Side-chain recognition between a minibinder and a diatom WSC domain-containing protein

The starting design is a 63-residue minibinder modelled against a WSC domain-containing protein from Thalassiosira pseudonana. Every judgement of binding here, like every structure, comes from computation rather than measurement.

Target sequence: MNMFKSTLFLMMAASANAHTLLRNFADEAESLQATQCVPDDRPRPVRDGVRFRFNLQNSNSLCVDSKSNLYEYGQYNGVADASDCAEACVNEVTSSMAAQLRGYDYGCNDRVCRCLYDAGTLDNRSSSRNGFNRTNRKYVGTGSITGTTRKNTYVCFKLVGAELEEEALDLLLGMN

Starting binder: MEETLEHFKEAIQKVRESGVDLEKANWKAVADFSDEGTTVTIYVLPAGSNEITEYPFFFPKKQ

Predicted complex (target, then binder):
């Protein structure tokens, strides 16, 4: 009882899960909110033999360009975590849109995934073509994600690079 | 991204044309994206070697 300052003495003595839960509860409310939004690993979705690299830019934020403009986006609803968002953004884009993908922001509480594009990328057919639940084309952001703006329970991920998967070697051996 | 795969193909072709036997080496291809373009680096560790050689290629972004 003295060690934990809790009336749950018997429960804590019986379970590692109870100990882990109590330790997380004793942390700041800010840590709990950050834990809900931060994925366990960095998203590395694969498309056509290429593994794409997304790097977390900031928690509790949306992605912006060098002039602090938000990007056009296509939105998927009901996305379970930030890694599923990365996969959705890479695997659902057409070839022309994939060249314009800058990153994504993901809302942990509302489970909203927003794939981010240079202004002018989306058109009236993007929802039906890519299966977006909605689009927003009013924002004017272009170029690399270089900053973030505050939005509680969202996380911003930047597309920074890619790696060639081993399975793509068969395609490349056909080059000769 | 299809452009990225094409950049990988071109870089690998150039490394093979320079005489490197990629069939007998451990190797990896990595792309880094920027506003100026894409840098593809082919990292090669030949069989029996403990030194990695880097072959960088720059692909400017199309306007």
């Amino acid at each position: 009882m003295n060690m934990f300052k809790s009336t749950l003495f018997l429960m804590m003595a019986a379970s590692a899960n109870a100990h882990t839960l109590l330790r997380n509860f004793a942390d700041e409310a800010e840590s709990l909110q950050a834990t809900q939004c931060v994925p366990d690993d960095r998203p590395r979705p694969v498309r056509d033999g290429v593994r794409f690299r997304f790097n977390l830019q900031n928690s509790n934020s949306l992605c912006v360009d060098s002039k602090s403009n938000l990007y056009e986006y296509g939105q998927y609803n009901g996305v379970a975590d930030a890694s599923d968002c990365a996969e959705a953004c890479v695997n659902e884009v057409t070839s022309s849109m994939a060249a314009q993908l800058r990153g994504y922001d993901y809302g942990c509480n509302d489970r909203v995934c927003r794939c981010l594009y240079d202004a002018g990328t989306l058109d009236n057919r993007s929802s039906s073509r890519n299966g977006f639940n909605r689009t927003n084309r009013k924002y004017v952001g272009t170029g690399s994600i270089t900053g973030t703006t505050r939005k509680n329970t969202y996380v911003c991920f930047k597309l920074v690079g890619a790696e060639l998967e081993e399975e793509a070697l068969d395609l490349l051996l056909g080059m000769n | 991204m299809e452009e990225t795969l094409e950049h990988f193909k071109e870089a690998i072709q150039k490394v093979r044309e320079s005489g490197v036997d990629l069939e007998k080496a451990n190797w990896k291809a990595v792309a880094d994206f920027s506003d100026e373009g894409t840098t593809v680096t082919i990292y090669v560790l030949p069989a029996g070697s403990n030194e990695i050689t880097e072959y960088p290629f720059f692909f400017p972004k199309k306007q």

The binder's first strand pairs with a target strand, with backbone hydrogen bonds joining binder Ala29, Ala31 and Phe33 to target Leu164, Ala162 and Val160, respectively. Its first helix lies alongside, presenting Leu5 and Phe8 to target Val50, and Lys9 to target Leu172. Binder Asp32 forms a salt bridge with target Arg53. The starting design is the current lead at the outset, and all mutations are in the binder.

(1) E10R changes a helix glutamate with no lasting target contact, while D32L removes the strand aspartate paired with target Arg53. The variant is predicted to bind less tightly than the current lead. Arg10 finds no steady partner, Leu32 only grazes target Val160 and Gly161, and binder Ala31 loses its hydrogen bond to Arg53. The missing salt bridge is the likelier cause, though neither mutation is tested alone.

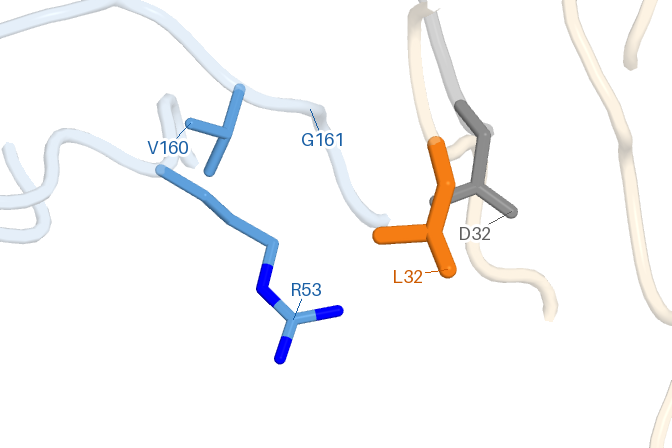
D32L beside target Arg53, Val160 and Gly161, with the old side chain gray, the new one orange and target residues blue. Each close-up shows one of several predicted models, with close polar atoms joined by dashes; a bond that most other predictions lack is treated as absent in the text.

(2) F8M replaces the helix ring lying against target Val50, Glu163 and Leu164, and A29F enlarges a strand residue touching Leu164. Predicted recognition is far poorer. The binder shifts, Met8 retains only Leu164, and Phe29 keeps the alanine's contacts. Loss of one ring or crowding by the other could be responsible.

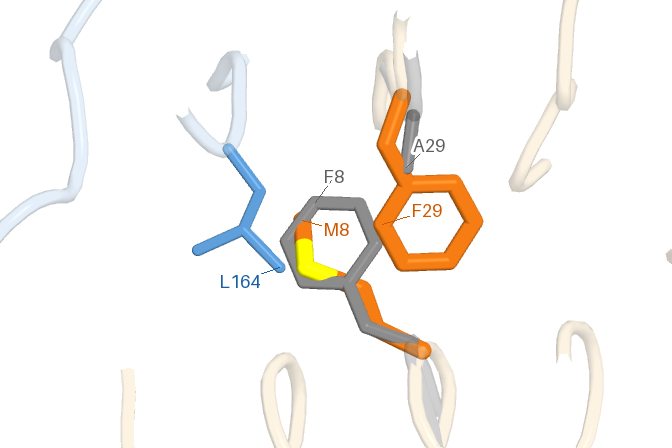
A29F and F8M near target Leu164, with the old binder laid onto the new pose.

(3) D32R reverses the charge facing target Arg53, and F33H replaces the strand ring covering target Leu159, Val160 and Gly161. The modelled grip loosens sharply. No reliable placement of the binder emerges. Repulsion between arginines and a more polar ring on a nonpolar surface are both plausible causes.

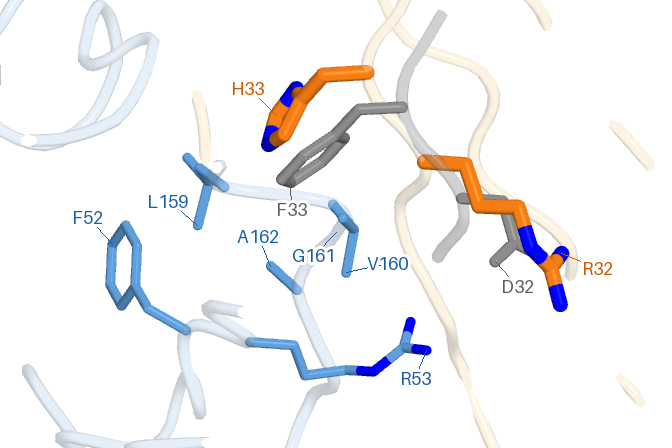
F33H and D32R with target Arg53, Leu159, Val160 and Gly161.

(4) K9T shortens the helix lysine resting against target Leu172. Between this variant and the current lead, the prediction favors neither, and the lead stays. Thr9 scarcely reaches Leu172, and binder Glu2 no longer rests against target Ser95, suggesting that these contacts contribute little.

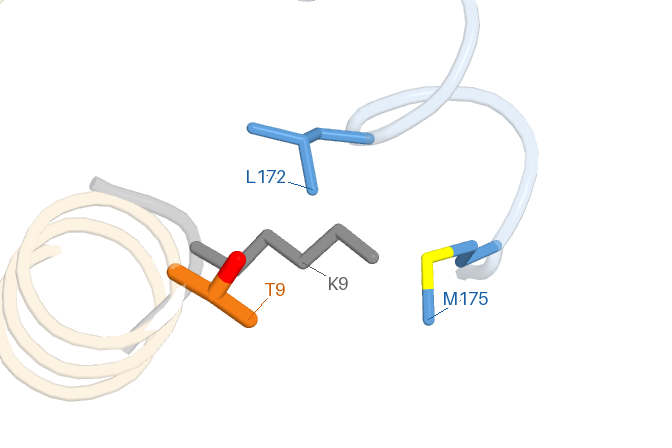
K9T near target Leu172 and Met175.

(5) A31Y enlarges the strand alanine that touches target Ala162 and hydrogen-bonds to it and to Arg53. F33Y adds a hydroxyl to the ring over target residues 159 to 161. The pair amounts to a large downgrade in predicted binding. The complex cannot be modelled with confidence. Added bulk may disturb the strand pairing, but the two tyrosines cannot be judged separately.

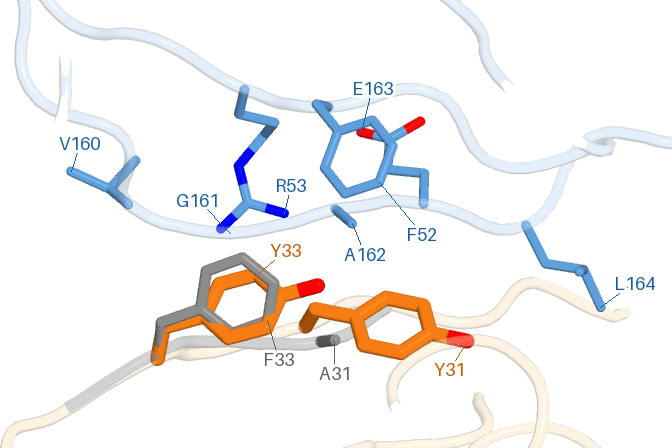
F33Y and A31Y laid onto the earlier design's pose, near target Phe52, Arg53 and residues 160 to 164.

(6) R16Q uncharges a helix position that brushes target Leu172, Leu173 and Asn176. It appears neutral for computed binding and is not retained. Gln16 still skims Leu173, and binder Met1 gains contact with target Arg47. Charge seems unimportant at this margin of the interface.

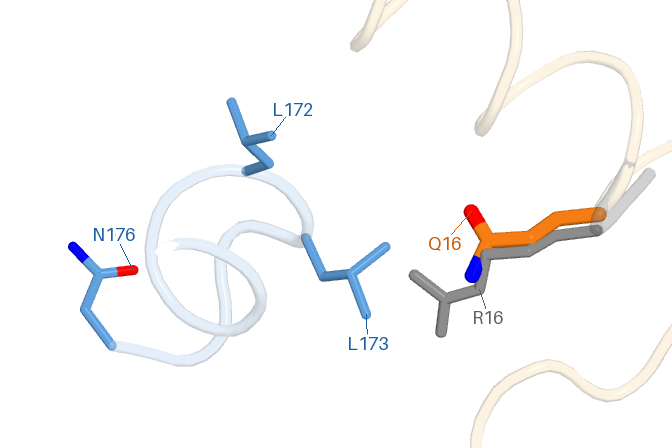
R16Q near target Leu172, Leu173 and Asn176.

(7) L5E puts a carboxylate in place of the helix leucine touching target Val50. This variant is expected to bind less tightly than the current lead. The binder moves, and Glu5 lies against target Leu172 instead. A charged group is probably a poor partner for valine, which cannot replace the water it would have to shed.

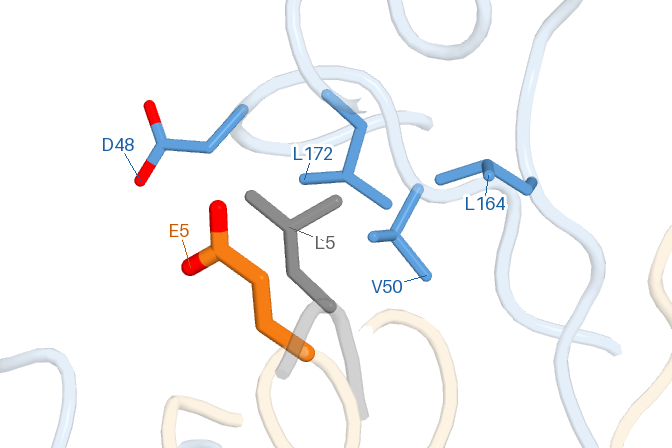
L5E among target Asp48, Val50, Leu164 and Leu172.

(8) D35E lengthens the loop aspartate hydrogen-bonded to target Ser144, and K61A removes a positive charge near target Arg102. Recognition remains intact in the prediction, and the lead is unchanged. Glu35 touches target Gly143 and Ser144, keeping only the hydrogen bond to the serine's backbone, while Ala61 has no steady contact. Either both changes matter little or they offset each other.

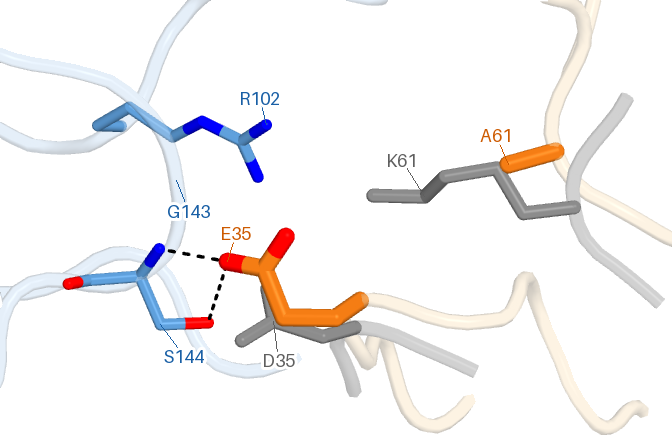
D35E and K61A with target Arg102, Gly143 and Ser144.

(9) F8K exchanges the ring against target Val50, Glu163 and Leu164 for a flexible cation. The predicted grip is much looser. Lys8 touches Leu164 and forms a salt bridge with target Glu165, but the binder shifts, and its Glu2, Leu5 and Lys9 all lose packing contacts. One ion pair apparently cannot replace a ring that seats the helix.

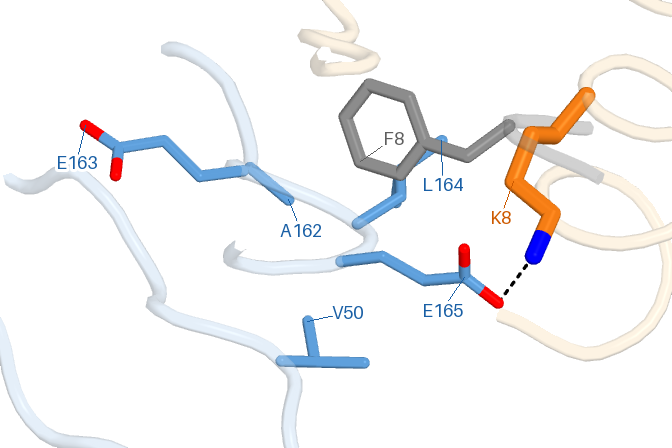
F8K with target Val50, Leu164 and Glu165.

(10) F8L puts a smaller hydrophobic residue against the same three target residues. Of the two designs, the current lead is the better predicted binder. Leu8 reaches only Leu164. Hydrophobicity alone seems insufficient, with the breadth of the ring needed to span the gap to Val50.

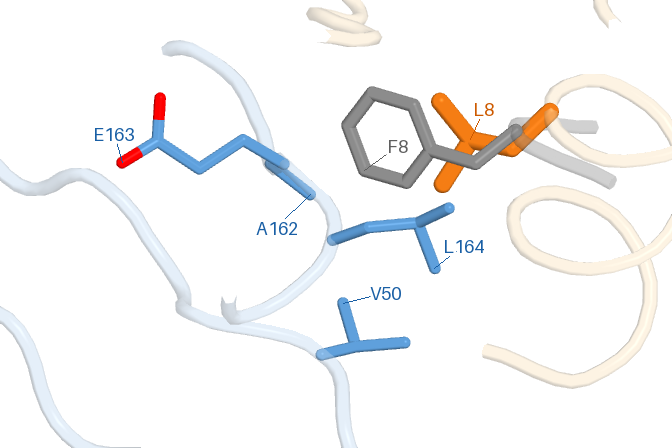
F8L with target Val50, Ala162, Glu163 and Leu164.

(11) M1F replaces the terminal methionine nestled against target Phe52, Ala98 and Ala99. It counts as a downgrade to modelled binding. Phe1 touches target Arg47, Asp48, Val50, Phe52 and Ser95, with a backbone hydrogen bond to the serine, but leaves both alanines. The broader contact does not explain the result, though flexible methionine may simply fit better.

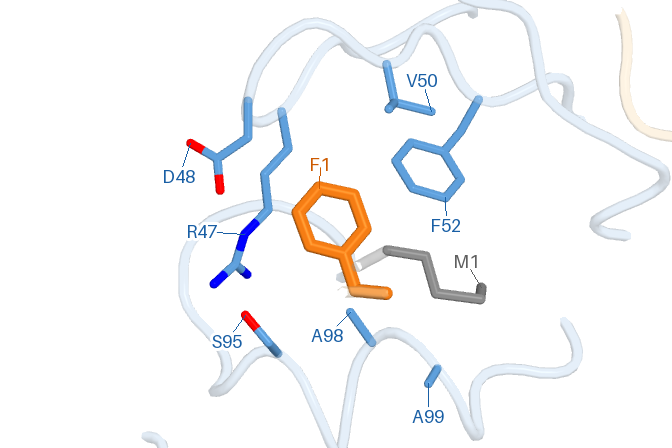
M1F among target Arg47, Asp48, Val50, Phe52, Ser95, Ala98 and Ala99.

(12) T4M lengthens a helix residue just within reach of target Val50 and Ala162, and E23Q neutralizes a loop residue grazing target Leu173. The pair appears to leave predicted binding level and is set aside. Met4 settles against target Val50, Phe52 and Ala162, while Gln23 has no steady partner. Binder Leu5 and Phe8 lose Val50, and Lys9 loses Leu172, so the new packing may merely replace the old.

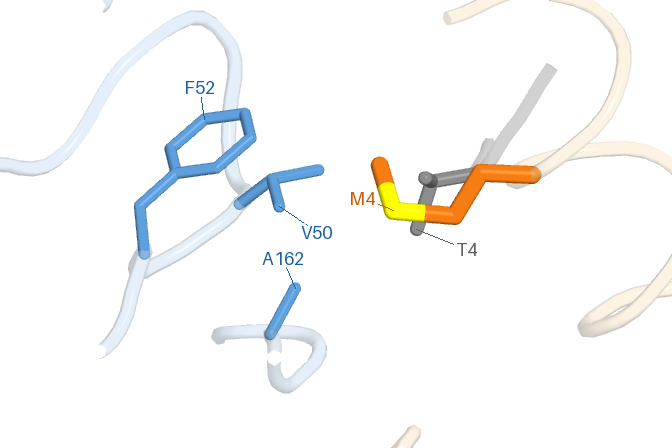
T4M with target Val50, Phe52 and Ala162.

(13) M1Y changes the methionine against target Phe52, Ala98 and Ala99, and K9M changes the lysine against target Leu172. The variant is computed to bind less tightly than the current lead. Met9 keeps Leu172. Tyr1 touches target Arg47, Asp48 and Phe52 and hydrogen-bonds to Asp48, but abandons the alanines. The parallel with M1F points to the ring, without excluding an effect of K9M.

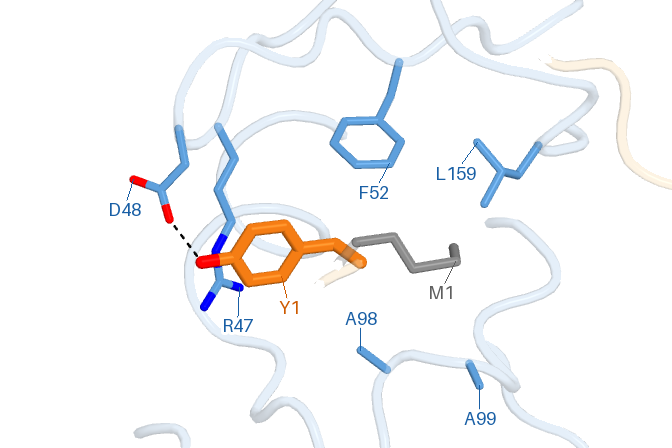
M1Y with target Arg47, Asp48, Phe52, Ala98 and Ala99.

(14) W27A strips the indole from a strand position touching target Leu169. Predicted recognition is better, and this variant becomes the current lead. Ala27 hardly touches Leu169, which now meets Ile12 of the binder's helix. The tryptophan may have been keeping the two helices from settling together.

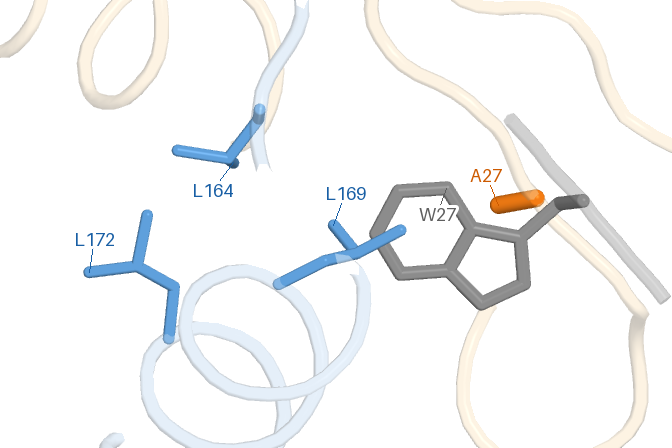
W27A near target Leu164, Leu169 and Leu172.

(15) L5R replaces the leucine against target Val50. F8Y adds a hydroxyl to the ring that, in the new lead, touches target Val50, Ala162, Glu163 and Leu164. The expected grip loosens greatly. Arg5 and Tyr8 hydrogen-bond to the backbones of target Asp48 and Ala162, respectively, but both leave Val50, and binder Ala31 loses its packing against Ala162. Together, the polar groups seem to cost more in nonpolar contact than they return.

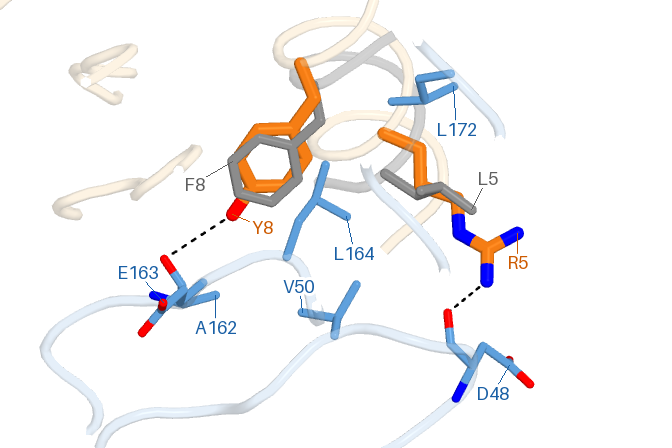
F8Y and L5R with target Asp48, Val50, Ala162 and Leu164.

(16) A31W places an indole at the strand position touching target Ala162. In the comparison, the current lead is predicted to bind better. Trp31 preserves the backbone hydrogen bonds and reaches target Glu163 and Leu164, but binder Leu5 and Phe8 lose Val50, with Phe8 now meeting target Leu169 and Leu172. The indole probably intrudes on space that Phe8 uses better.

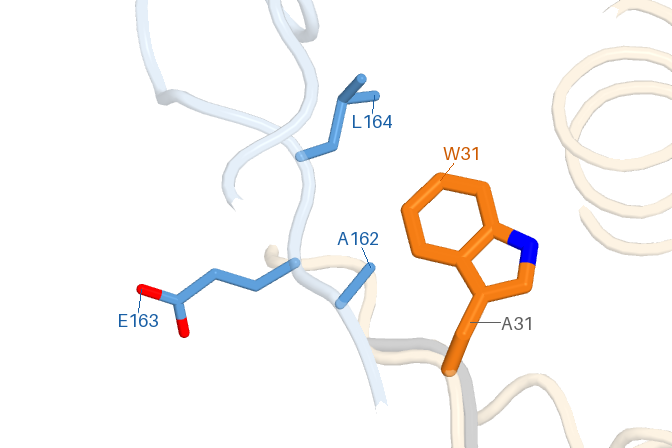
A31W against target Ala162, Glu163 and Leu164.

(17) K62P alters a lysine in the binder's tail that has no lasting target contact. This is a neutral mutation for predicted binding, and it is not kept. Pro62 likewise stays clear of the target, which presumably explains the tolerance.

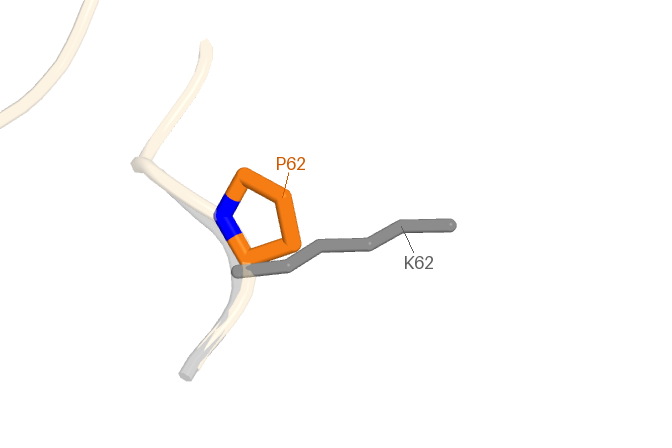
K62P, with no target residue close enough to be drawn.

(18) A29V enlarges the strand alanine paired with target Leu164, and K61P removes the lysine near target Arg102. The pair appears to boost computed binding, and both mutations join W27A in the current lead. Val29 keeps the backbone hydrogen bond and touches both Leu164 and target Leu169, while Pro61 makes no steady contact. Valine suits a strand and may fill room left by the tryptophan. Relief of charge repulsion could also help, so neither mutation can take sole credit.

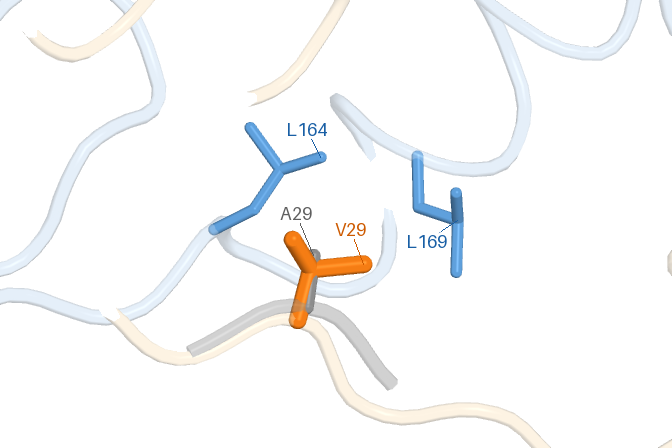
A29V against target Leu164 and Leu169.

(19) V29L extends the side chain now touching target Leu164 and Leu169. The variant is predicted to bind about as tightly as the current lead, which keeps its valine. Leu29 holds the same contacts. Elsewhere, gains such as binder Ile12 against target Leu172 accompany losses, including a salt bridge between binder Lys28 and target Glu163. The position seems to accept either branched side chain.

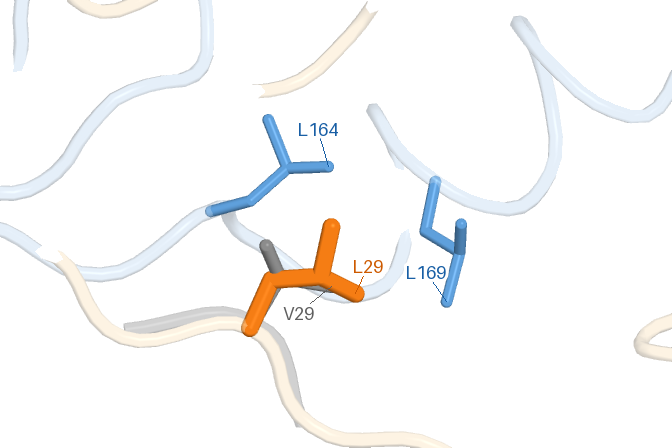
V29L against target Leu164 and Leu169.

The best design overall is variant 18, which carries W27A, A29V and K61P. It is predicted to bind better than the starting design, and its interface is modelled with confidence.

Final binder: MEETLEHFKEAIQKVRESGVDLEKANAKVVADFSDEGTTVTIYVLPAGSNEITEYPFFFPPKQ

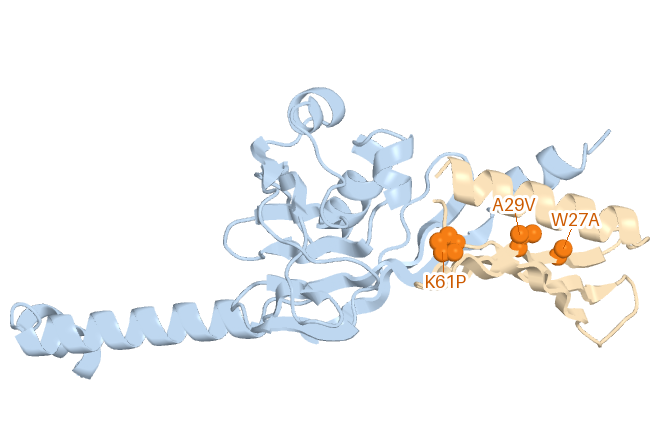
The whole final complex, with the target pale blue, the binder pale orange and side chains that differ from the start as orange spheres.

Against this target, the predictions favor a binder strand paired with target Val160, Ala162 and Leu164, flanked by a helix that covers target Val50. On the binder's helix, they favor phenylalanine at position 8 and nonpolar leucine at 5, with methionine preferred to a ring at the terminus beside target Phe52. On its strand, they favor alanine over tryptophan at 27 and 31, and valine or leucine at 29, facing target Leu164 and Leu169. Asp32 opposite target Arg53 and Phe33 over target residues 159 to 161 appear worth keeping, although both are changed only in pairs.

Binder positions 9, 16 and 62 tolerate the single changes tried. An acidic residue at 35 reaches target Ser144, and in the final model, with Lys61 gone, Asp35 also forms a salt bridge with target Arg102. The predictions disfavor charge at binder positions 5 and 8, bulk that crowds the helix, and new hydrogen bonds or salt bridges bought at the expense of packing around target Val50.